The target is cystatin-A-like isoform X1 from Dysidea avara.

Target sequence: MSGMSATAYGAWSEPKPATAETQDIAEKVKKAALEILKQEVFIEYKAIEYQDQVVAGMNFKIKVQTTPMVMIRDVGYAGIIQLDVYRNLQFEFNLTDATNLAQQPL

Starting nanobody, numbered sequentially along the chain: QVQLVESGGGLVQAGGSLRLSCAASGITSSIIFMGWYRQAPGKERELVAGIIIGNGNTYYADSVKGRFTISRDNAKNTVYLQMNSLKPEDTAVYYCAALDRRRLLGGYWGQGTQVTVSS

The predicted pose of the binder on its target:
Amino acid sequence: MSGMSATAYGAWSEPKPATAETQDIAEKVKKAALEILKQEVFIEYKAIEYQDQVVAGMNFKIKVQTTPMVMIRDVGYAGIIQLDVYRNLQFEFNLTDATNLAQQPL
Amino acid sequence: QVQLVESGGGLVQAGGSLRLSCAASGITSSIIFMGWYRQAPGKERELVAGIIIGNGNTYYADSVKGRFTISRDNAKNTVYLQMNSLKPEDTAVYYCAALDRRRLLGGYWGQGTQVTVSS
Repeated sequence: MSGMSATAYGAWSEPKPATAETQDIAEKVKKAALEILKQEVFIEYKAIEYQDQVVAGMNFKIKVQTTPMVMIRDVGYAGIIQLDVYRNLQFEFNLTDATNLAQQPL
Repeated sequence: QVQLVESGGGLVQAGGSLRLSCAASGITSSIIFMGWYRQAPGKERELVAGIIIGNGNTYYADSVKGRFTISRDNAKNTVYLQMNSLKPEDTAVYYCAALDRRRLLGGYWGQGTQVTVSS
């Protein structure tokens, strides 16, 4: 199907597994994320998934596991936050928002 | 795995023109933006002009609007920067860069080409 759409410009990608580069981005904005979320520290800080969007630069939505997995009735749950990050055309990363996602099954 | 090769720099008198070329080779299918950046001695690198591959939209620094024009030759994977009405303040090393969707930490950069504008 040559008429592929959506992810070339302006559309969000499908979710993708986090990579070492994803973790590095999350680390660059970690201090800002602690400030927005009013936290002193994260127990864990592991990027697990991201989406990107081509703009004048790149926007990222990065899901970060911040609470270790706990087991409840044989279902694993972890605390997850979302980082909204903008990489400008000067290759600088800025955190535009950080939000708590509800504790989610893994 | 993208290589960028610039050419076209040199010495020119104020008011003159130069045309820079940047040829991209390798796996270019995920490049989303190509642009020209410049760095003068003691200054930070700045975006001069760029083009978004998917829609062709162009961007220019205010200091070069009306004087510089970026264009692209899709058949040759090449972008050009036409620089007219050059000023001594345009003196810098000019770098071609490409943003690749698969490379999150930075982009691909050329080796740079010197542009020197004498008064």

All structures and binding effects here come from computation, not from measurement.

## Round 1: position 33

Phe33Ala is predicted to bind far more weakly. In the starting design, this CDR1 phenylalanine packs against Leu89 in a target loop. With alanine, no reliable complex can be modelled, which suggests that a methyl group is too small to cover that leucine. The starting design remains the incumbent.

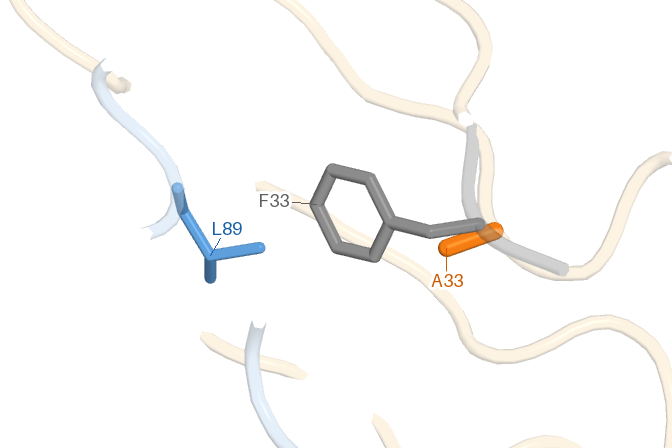
Phe33Ala overlaid on the incumbent's pose near target Leu89, with the old side chain gray, the new one orange and target residues blue. The close-ups each come from a single predicted structure, whose polar contacts are dashed; the description keeps to bonds found in a majority of the models.

## Round 2: positions 104 and 107

With Leu104Ile/Gly107Tyr, computed binding drops sharply. In CDR3, Leu104 nestles among target Glu21, Ile25, Tyr50 and Phe60 while its backbone hydrogen-bonds to Glu21 and Arg87. Gly107 only grazes target Phe91. The variant has no dependable pose, and either mutation could be responsible, so neither is kept.

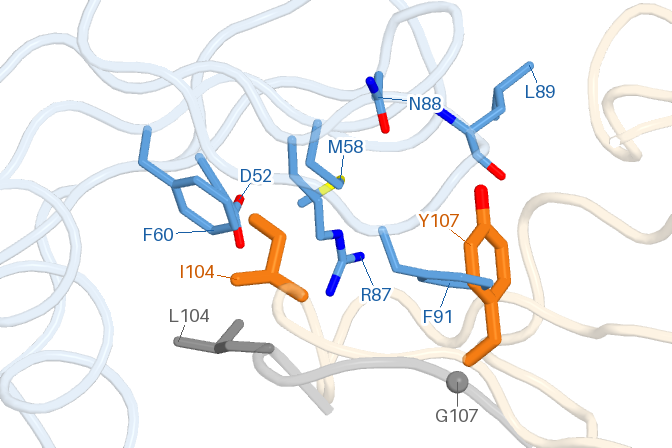
Leu104Ile/Gly107Tyr overlaid on the incumbent's pose, with target Phe60, Arg87 and Phe91.

## Round 3: position 32

Ile32Pro is expected to hurt badly and is discarded. The CDR1 isoleucine rests on target Val54 and Met58, whereas the proline variant has no convincing placement. Proline may both shorten the hydrophobic reach and distort the loop.

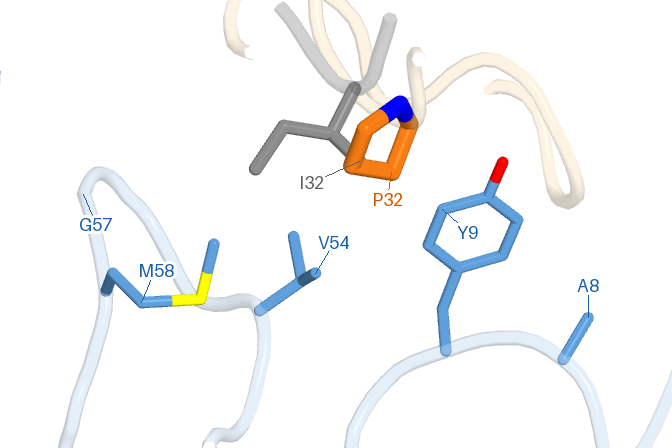
Ile32Pro beside target Val54 and Met58.

## Round 4: position 105

Leu105Phe is predicted to be strongly deleterious. Leu105 in CDR3 lies against Glu21, Asp24 and Ile25 of the target helix and against Phe93, with a backbone hydrogen bond to Glu21. Phenylalanine leaves the binding mode uncertain, perhaps because a rigid ring fits poorly there. Leucine stays.

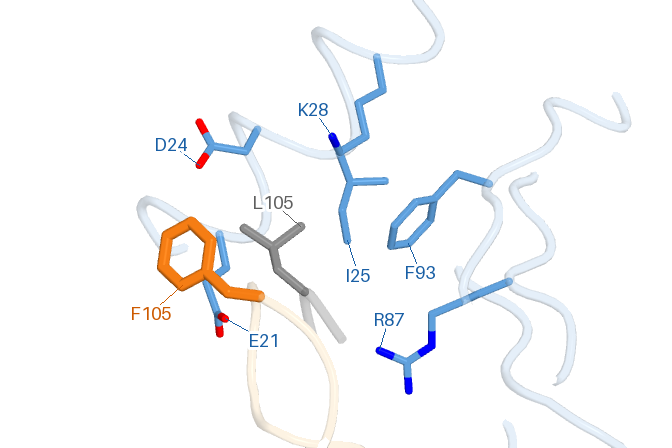
Leu105Phe overlaid on the incumbent's pose, with target Glu21, Asp24, Ile25 and Phe93.

## Round 5: position 104

Leu104Phe is predicted to destabilize the complex severely. No trustworthy pose remains to show what becomes of leucine's contacts between the target's helix and strands. Hydrophobicity alone is apparently not enough here, and the incumbent stands.

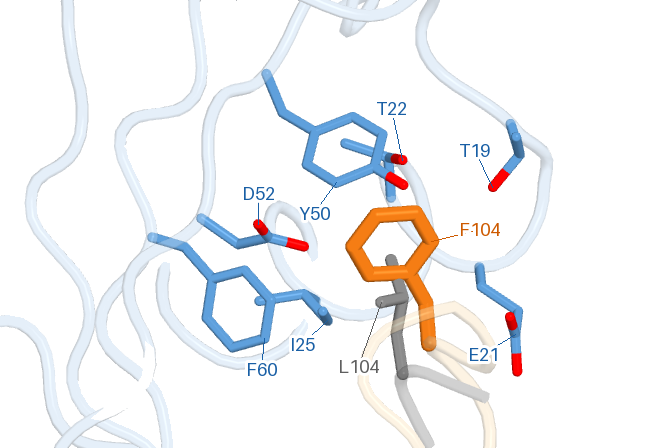
Leu104Phe overlaid on the incumbent's pose, with target Ile25, Tyr50 and Phe60.

## Round 6: positions 59 and 103

For Tyr59Asn/Arg103Lys, computed binding goes up. In CDR2, Tyr59 packs on target Ala56, while its replacement just brushes Leu89. Lys103 in CDR3 keeps arginine's backbone hydrogen bond to target Arg87, and binder Arg101 picks up packing on Met58. These shifts don't clearly explain the gain, and neither mutation can be credited alone. The pair becomes the incumbent.

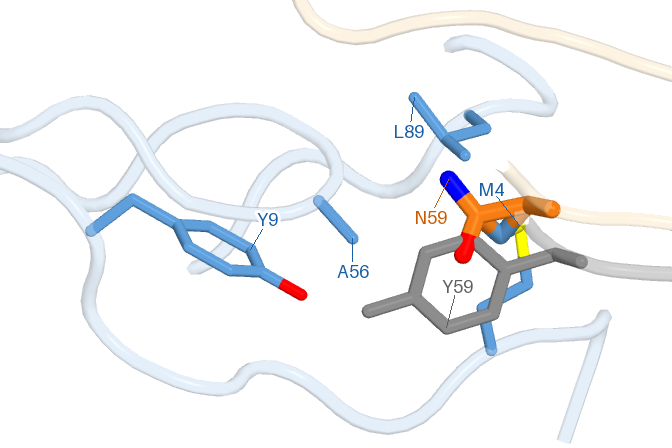
Tyr59Asn with target Ala56 and Leu89.

## Round 7: position 107

Gly107Pro is predicted to bind more tightly. Where glycine hardly reaches target Phe91, the proline ring packs against it, and may also stiffen CDR3. That seems to outweigh the loss of Lys103's backbone hydrogen bond and of packing by Arg101 on target Met58 and Leu105 on target Phe93. Pro107 joins the incumbent.

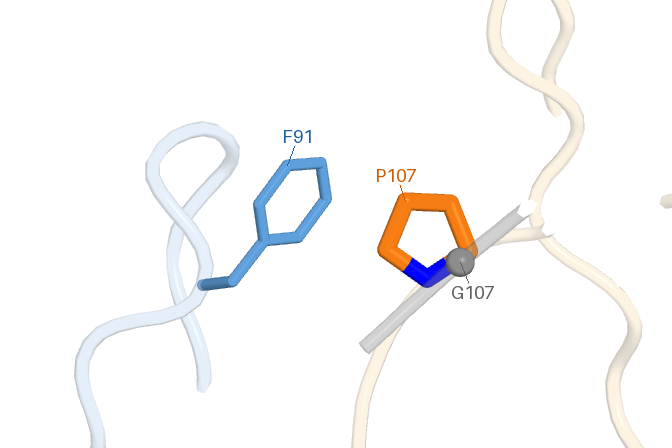
Gly107Pro next to target Phe91.

## Round 8: position 52

Ile52Leu is predicted to be neutral. This CDR2 side chain trades target Tyr9 for Thr7, and binder Arg101 gains contact with Val54. Meanwhile, binder Asn55 comes off Tyr9, and framework Tyr37 and Trp109 come off target Phe91. The rearrangement brings no net advantage, so isoleucine stays.

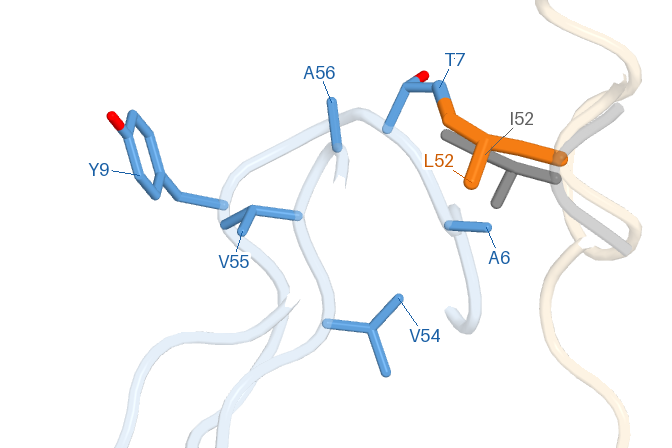
Ile52Leu with target Thr7 and Tyr9.

## Round 9: position 104

With Leu104Thr, computed binding falls steeply, and no credible complex emerges. Threonine is shorter, polar and branched near the backbone, probably a poor substitute for leucine against target Ile25, Tyr50 and Phe60. It is rejected.

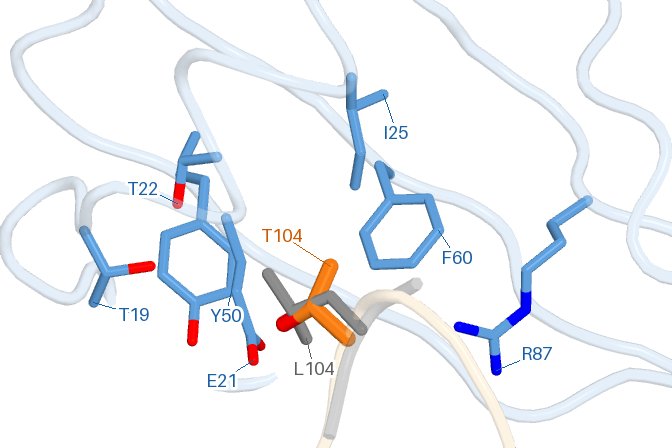
Leu104Thr among target Glu21, Ile25, Tyr50 and Phe60.

## Round 10: position 104

Leu104Ala is expected to hurt a great deal. Alanine retains the backbone hydrogen bonds to target Glu21 and Arg87 and still touches Glu21 and Phe60, but it no longer reaches Ile25 or Tyr50. Binder Tyr37 and Trp109 also lose Phe91. The backbone bonds apparently cannot make up for an underfilled pocket, and Leu104 is retained.

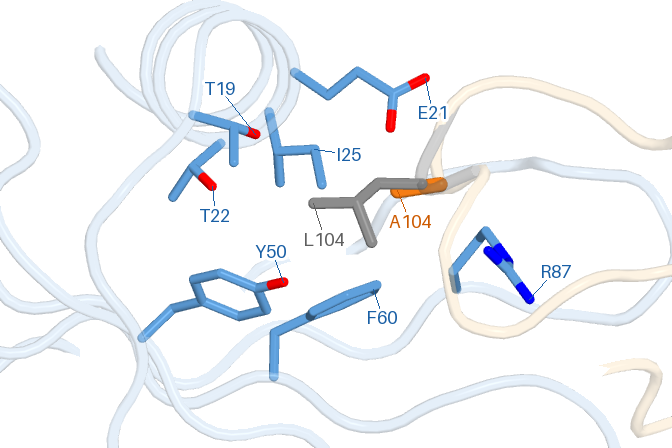
Leu104Ala with target Glu21, Ile25, Tyr50, Phe60 and Arg87.

## Round 11: positions 52 and 103

Ile52Ser/Lys103Asp is predicted to bind much more weakly. In the incumbent, Ile52 packs on target Tyr9 and Lys103 only skims Glu21 and Arg87. The variant cannot be placed reliably. Lost hydrophobic contact or a new negative charge near Glu21 could be at fault, but the two can't be separated. Both are dropped.

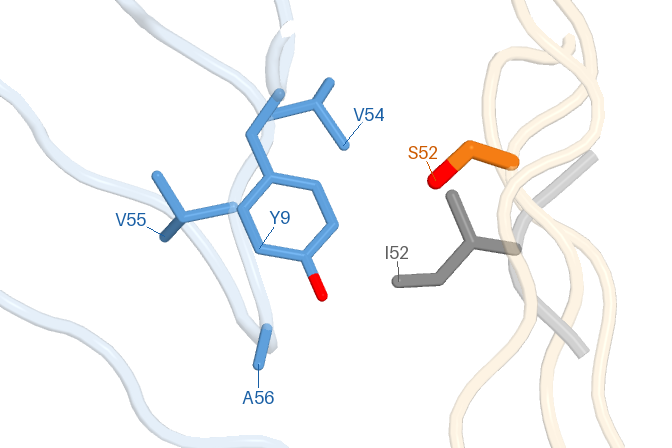
Ile52Ser with target Tyr9, Val54 and Ala56.

## Round 12: position 99

Leu99Asp is predicted to stabilize the complex. The CDR3 leucine packs on target Phe91; aspartate preserves that contact and adds a salt bridge to target Arg87. Pairing with this nearby positive charge is the likely source of the gain, and Asp99 is carried forward.

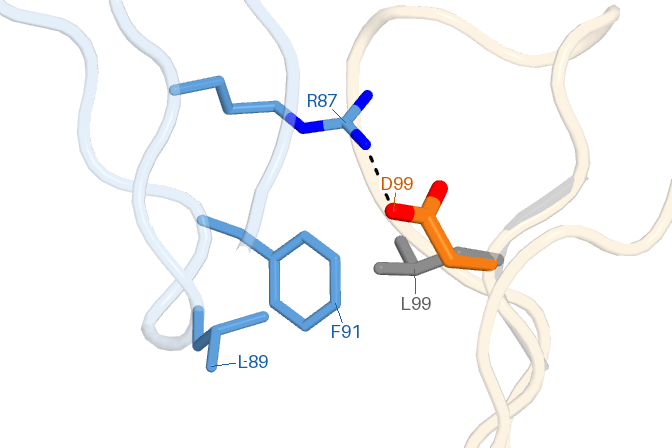
Leu99Asp with target Arg87 and Phe91.

## Round 13: position 52

Ile52Arg leaves computed binding essentially unchanged. Isoleucine now sits on target Tyr9 and Ala56. Arginine instead lies along Val54 and Val55 and hydrogen-bonds to the backbone of Ala8, while binder Asn55 loses Tyr9. The exchange looks roughly even, so the incumbent holds.

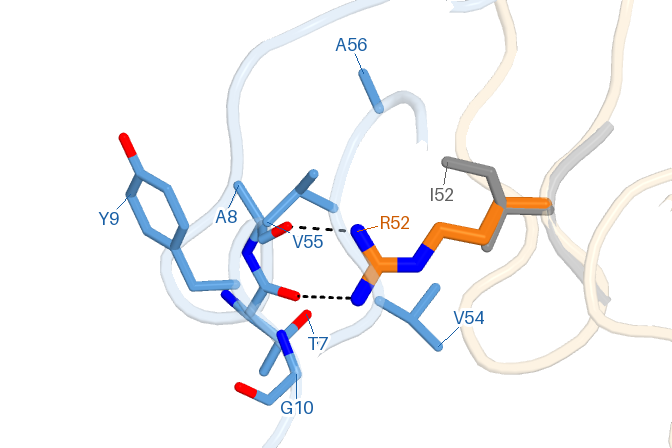
Ile52Arg with target Ala8, Tyr9, Val54 and Val55.

## Round 14: positions 52 and 107

Ile52Asp/Pro107Glu is predicted to be highly deleterious. The new aspartate still touches target Tyr9 but not Ala56, and the glutamate still packs on Phe91. Binder Leu105 gains Ile25 and Phe93, while Arg101 loses packing on the target's Asp52. Placing carboxylates against aromatic surfaces may be costly, as may losing proline's rigidity, though neither mutation is isolated. The pair is set aside.

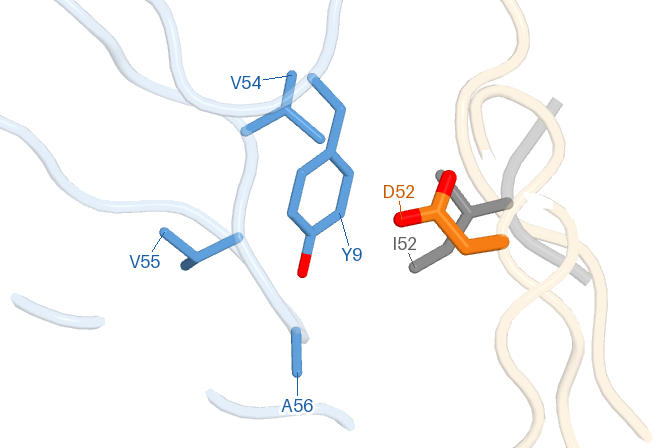
Ile52Asp with target Tyr9 and Ala56.

## Round 15: position 52

Ile52Met is expected to make little difference. Methionine gives up isoleucine's packing on target Tyr9 and Ala56 and only lightly touches Val54, Val55 and Ala56. Together with the leucine and arginine results, this suggests that isoleucine's particular contacts are dispensable. The incumbent is unchanged.

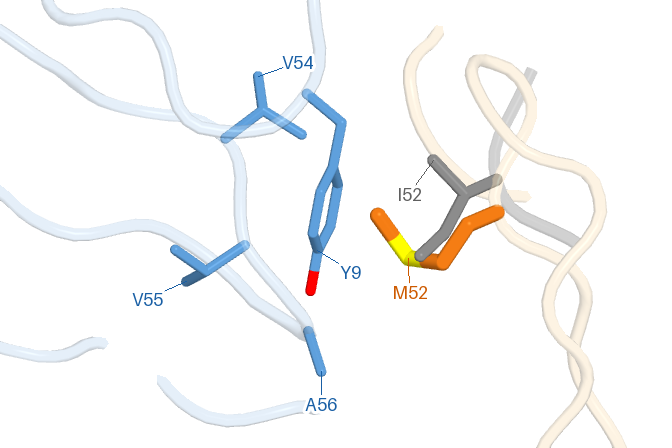
Ile52Met with target Tyr9, Val54, Val55 and Ala56.

## Round 16: position 32

With Ile32Tyr, computed binding goes down. Tyrosine keeps the packing on target Val54 and Met58 and adds hydrogen bonds to Arg87 and the Gly57 backbone. Elsewhere, binder Leu105 gains Ile25 and Arg101 moves away from the like-charged Lys16, but Arg101 loses packing on target Asp52 and Asn55 loses Tyr9. The larger ring may unsettle more than its hydrogen bonds repay, so Ile32 stays.

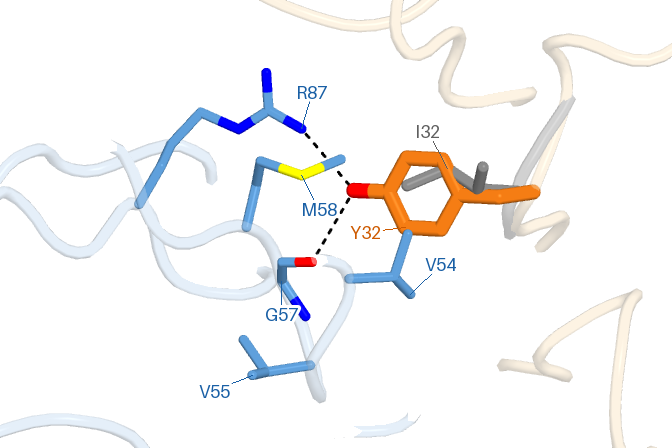
Ile32Tyr with target Val54, Gly57, Met58 and Arg87.

## Round 17: position 104

Leu104Tyr is predicted to bind more weakly. Tyrosine keeps the backbone hydrogen bonds, leaves target Ile25, reaches Asp52 and Met58, and hydrogen-bonds to Tyr50 and Asp52. Binder Leu105 gains Phe93, but Arg101 loses its hydrogen bond to the Asp52 backbone and Tyr37 loses Phe91. The hydroxyl may explain why this ring finds a pose where phenylalanine does not. Leucine still appears to fit better and is kept.

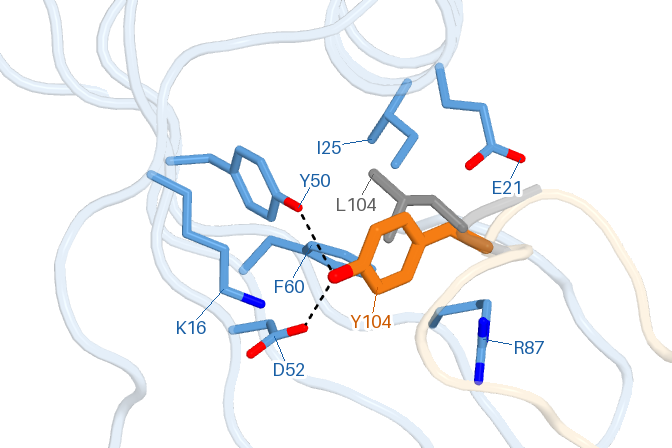
Leu104Tyr with target Ile25, Tyr50, Asp52 and Phe60.

## The best design and what this target wants

The best design is the incumbent from round 12, carrying Tyr59Asn/Leu99Asp/Arg103Lys/Gly107Pro. It has a confidently modelled interface and is predicted to bind far more tightly than the starting nanobody.

Final sequence: QVQLVESGGGLVQAGGSLRLSCAASGITSSIIFMGWYRQAPGKERELVAGIIIGNGNTNYADSVKGRFTISRDNAKNTVYLQMNSLKPEDTAVYYCAADDRRKLLGPYWGQGTQVTVSS

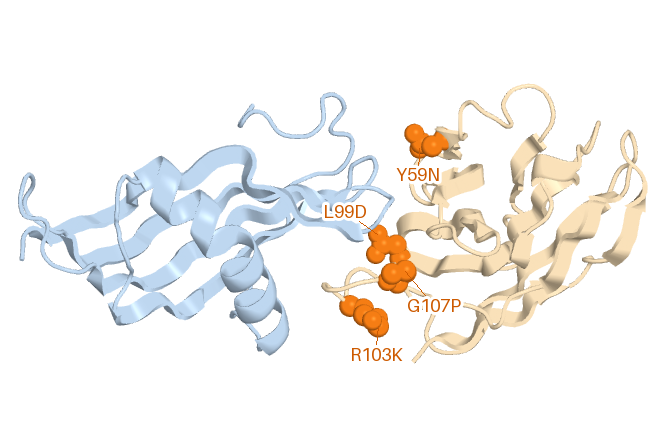
The whole final complex, with the target pale blue, the binder pale orange and side chains that differ from the start as orange spheres.

The predictions favor a CDR3 anchored by leucines. Leu104 fills the pocket formed by target Glu21, Ile25, Tyr50 and Phe60, where smaller and aromatic replacements all fare worse, and Leu105 lies along the helix. They also favor aspartate at 99, opposite target Arg87, and proline at 107, against target Phe91. In CDR1, they prefer compact, hydrophobic Ile32 on target Val54 and Met58, and Phe33 covering target Leu89.

Binder Arg101 forms a salt bridge with target Asp52, and framework Tyr37, Leu47 and Trp109 sit around target Leu89 and Phe91, though none of these binder residues is tested by mutation. Asn59 and Lys103 are supported only as a pair. Binder position 52 tolerates leucine, methionine or arginine without gain.

On these predictions, avoid proline or tyrosine at 32, alanine at 33, phenylalanine at 105 and replacing Leu104. Be wary of serine or aspartate at 52, aspartate at 103 and glutamate or tyrosine at 107, each seen only in a poorly performing pair. Extra hydrogen bonds are not favored when they come at the expense of the existing fit.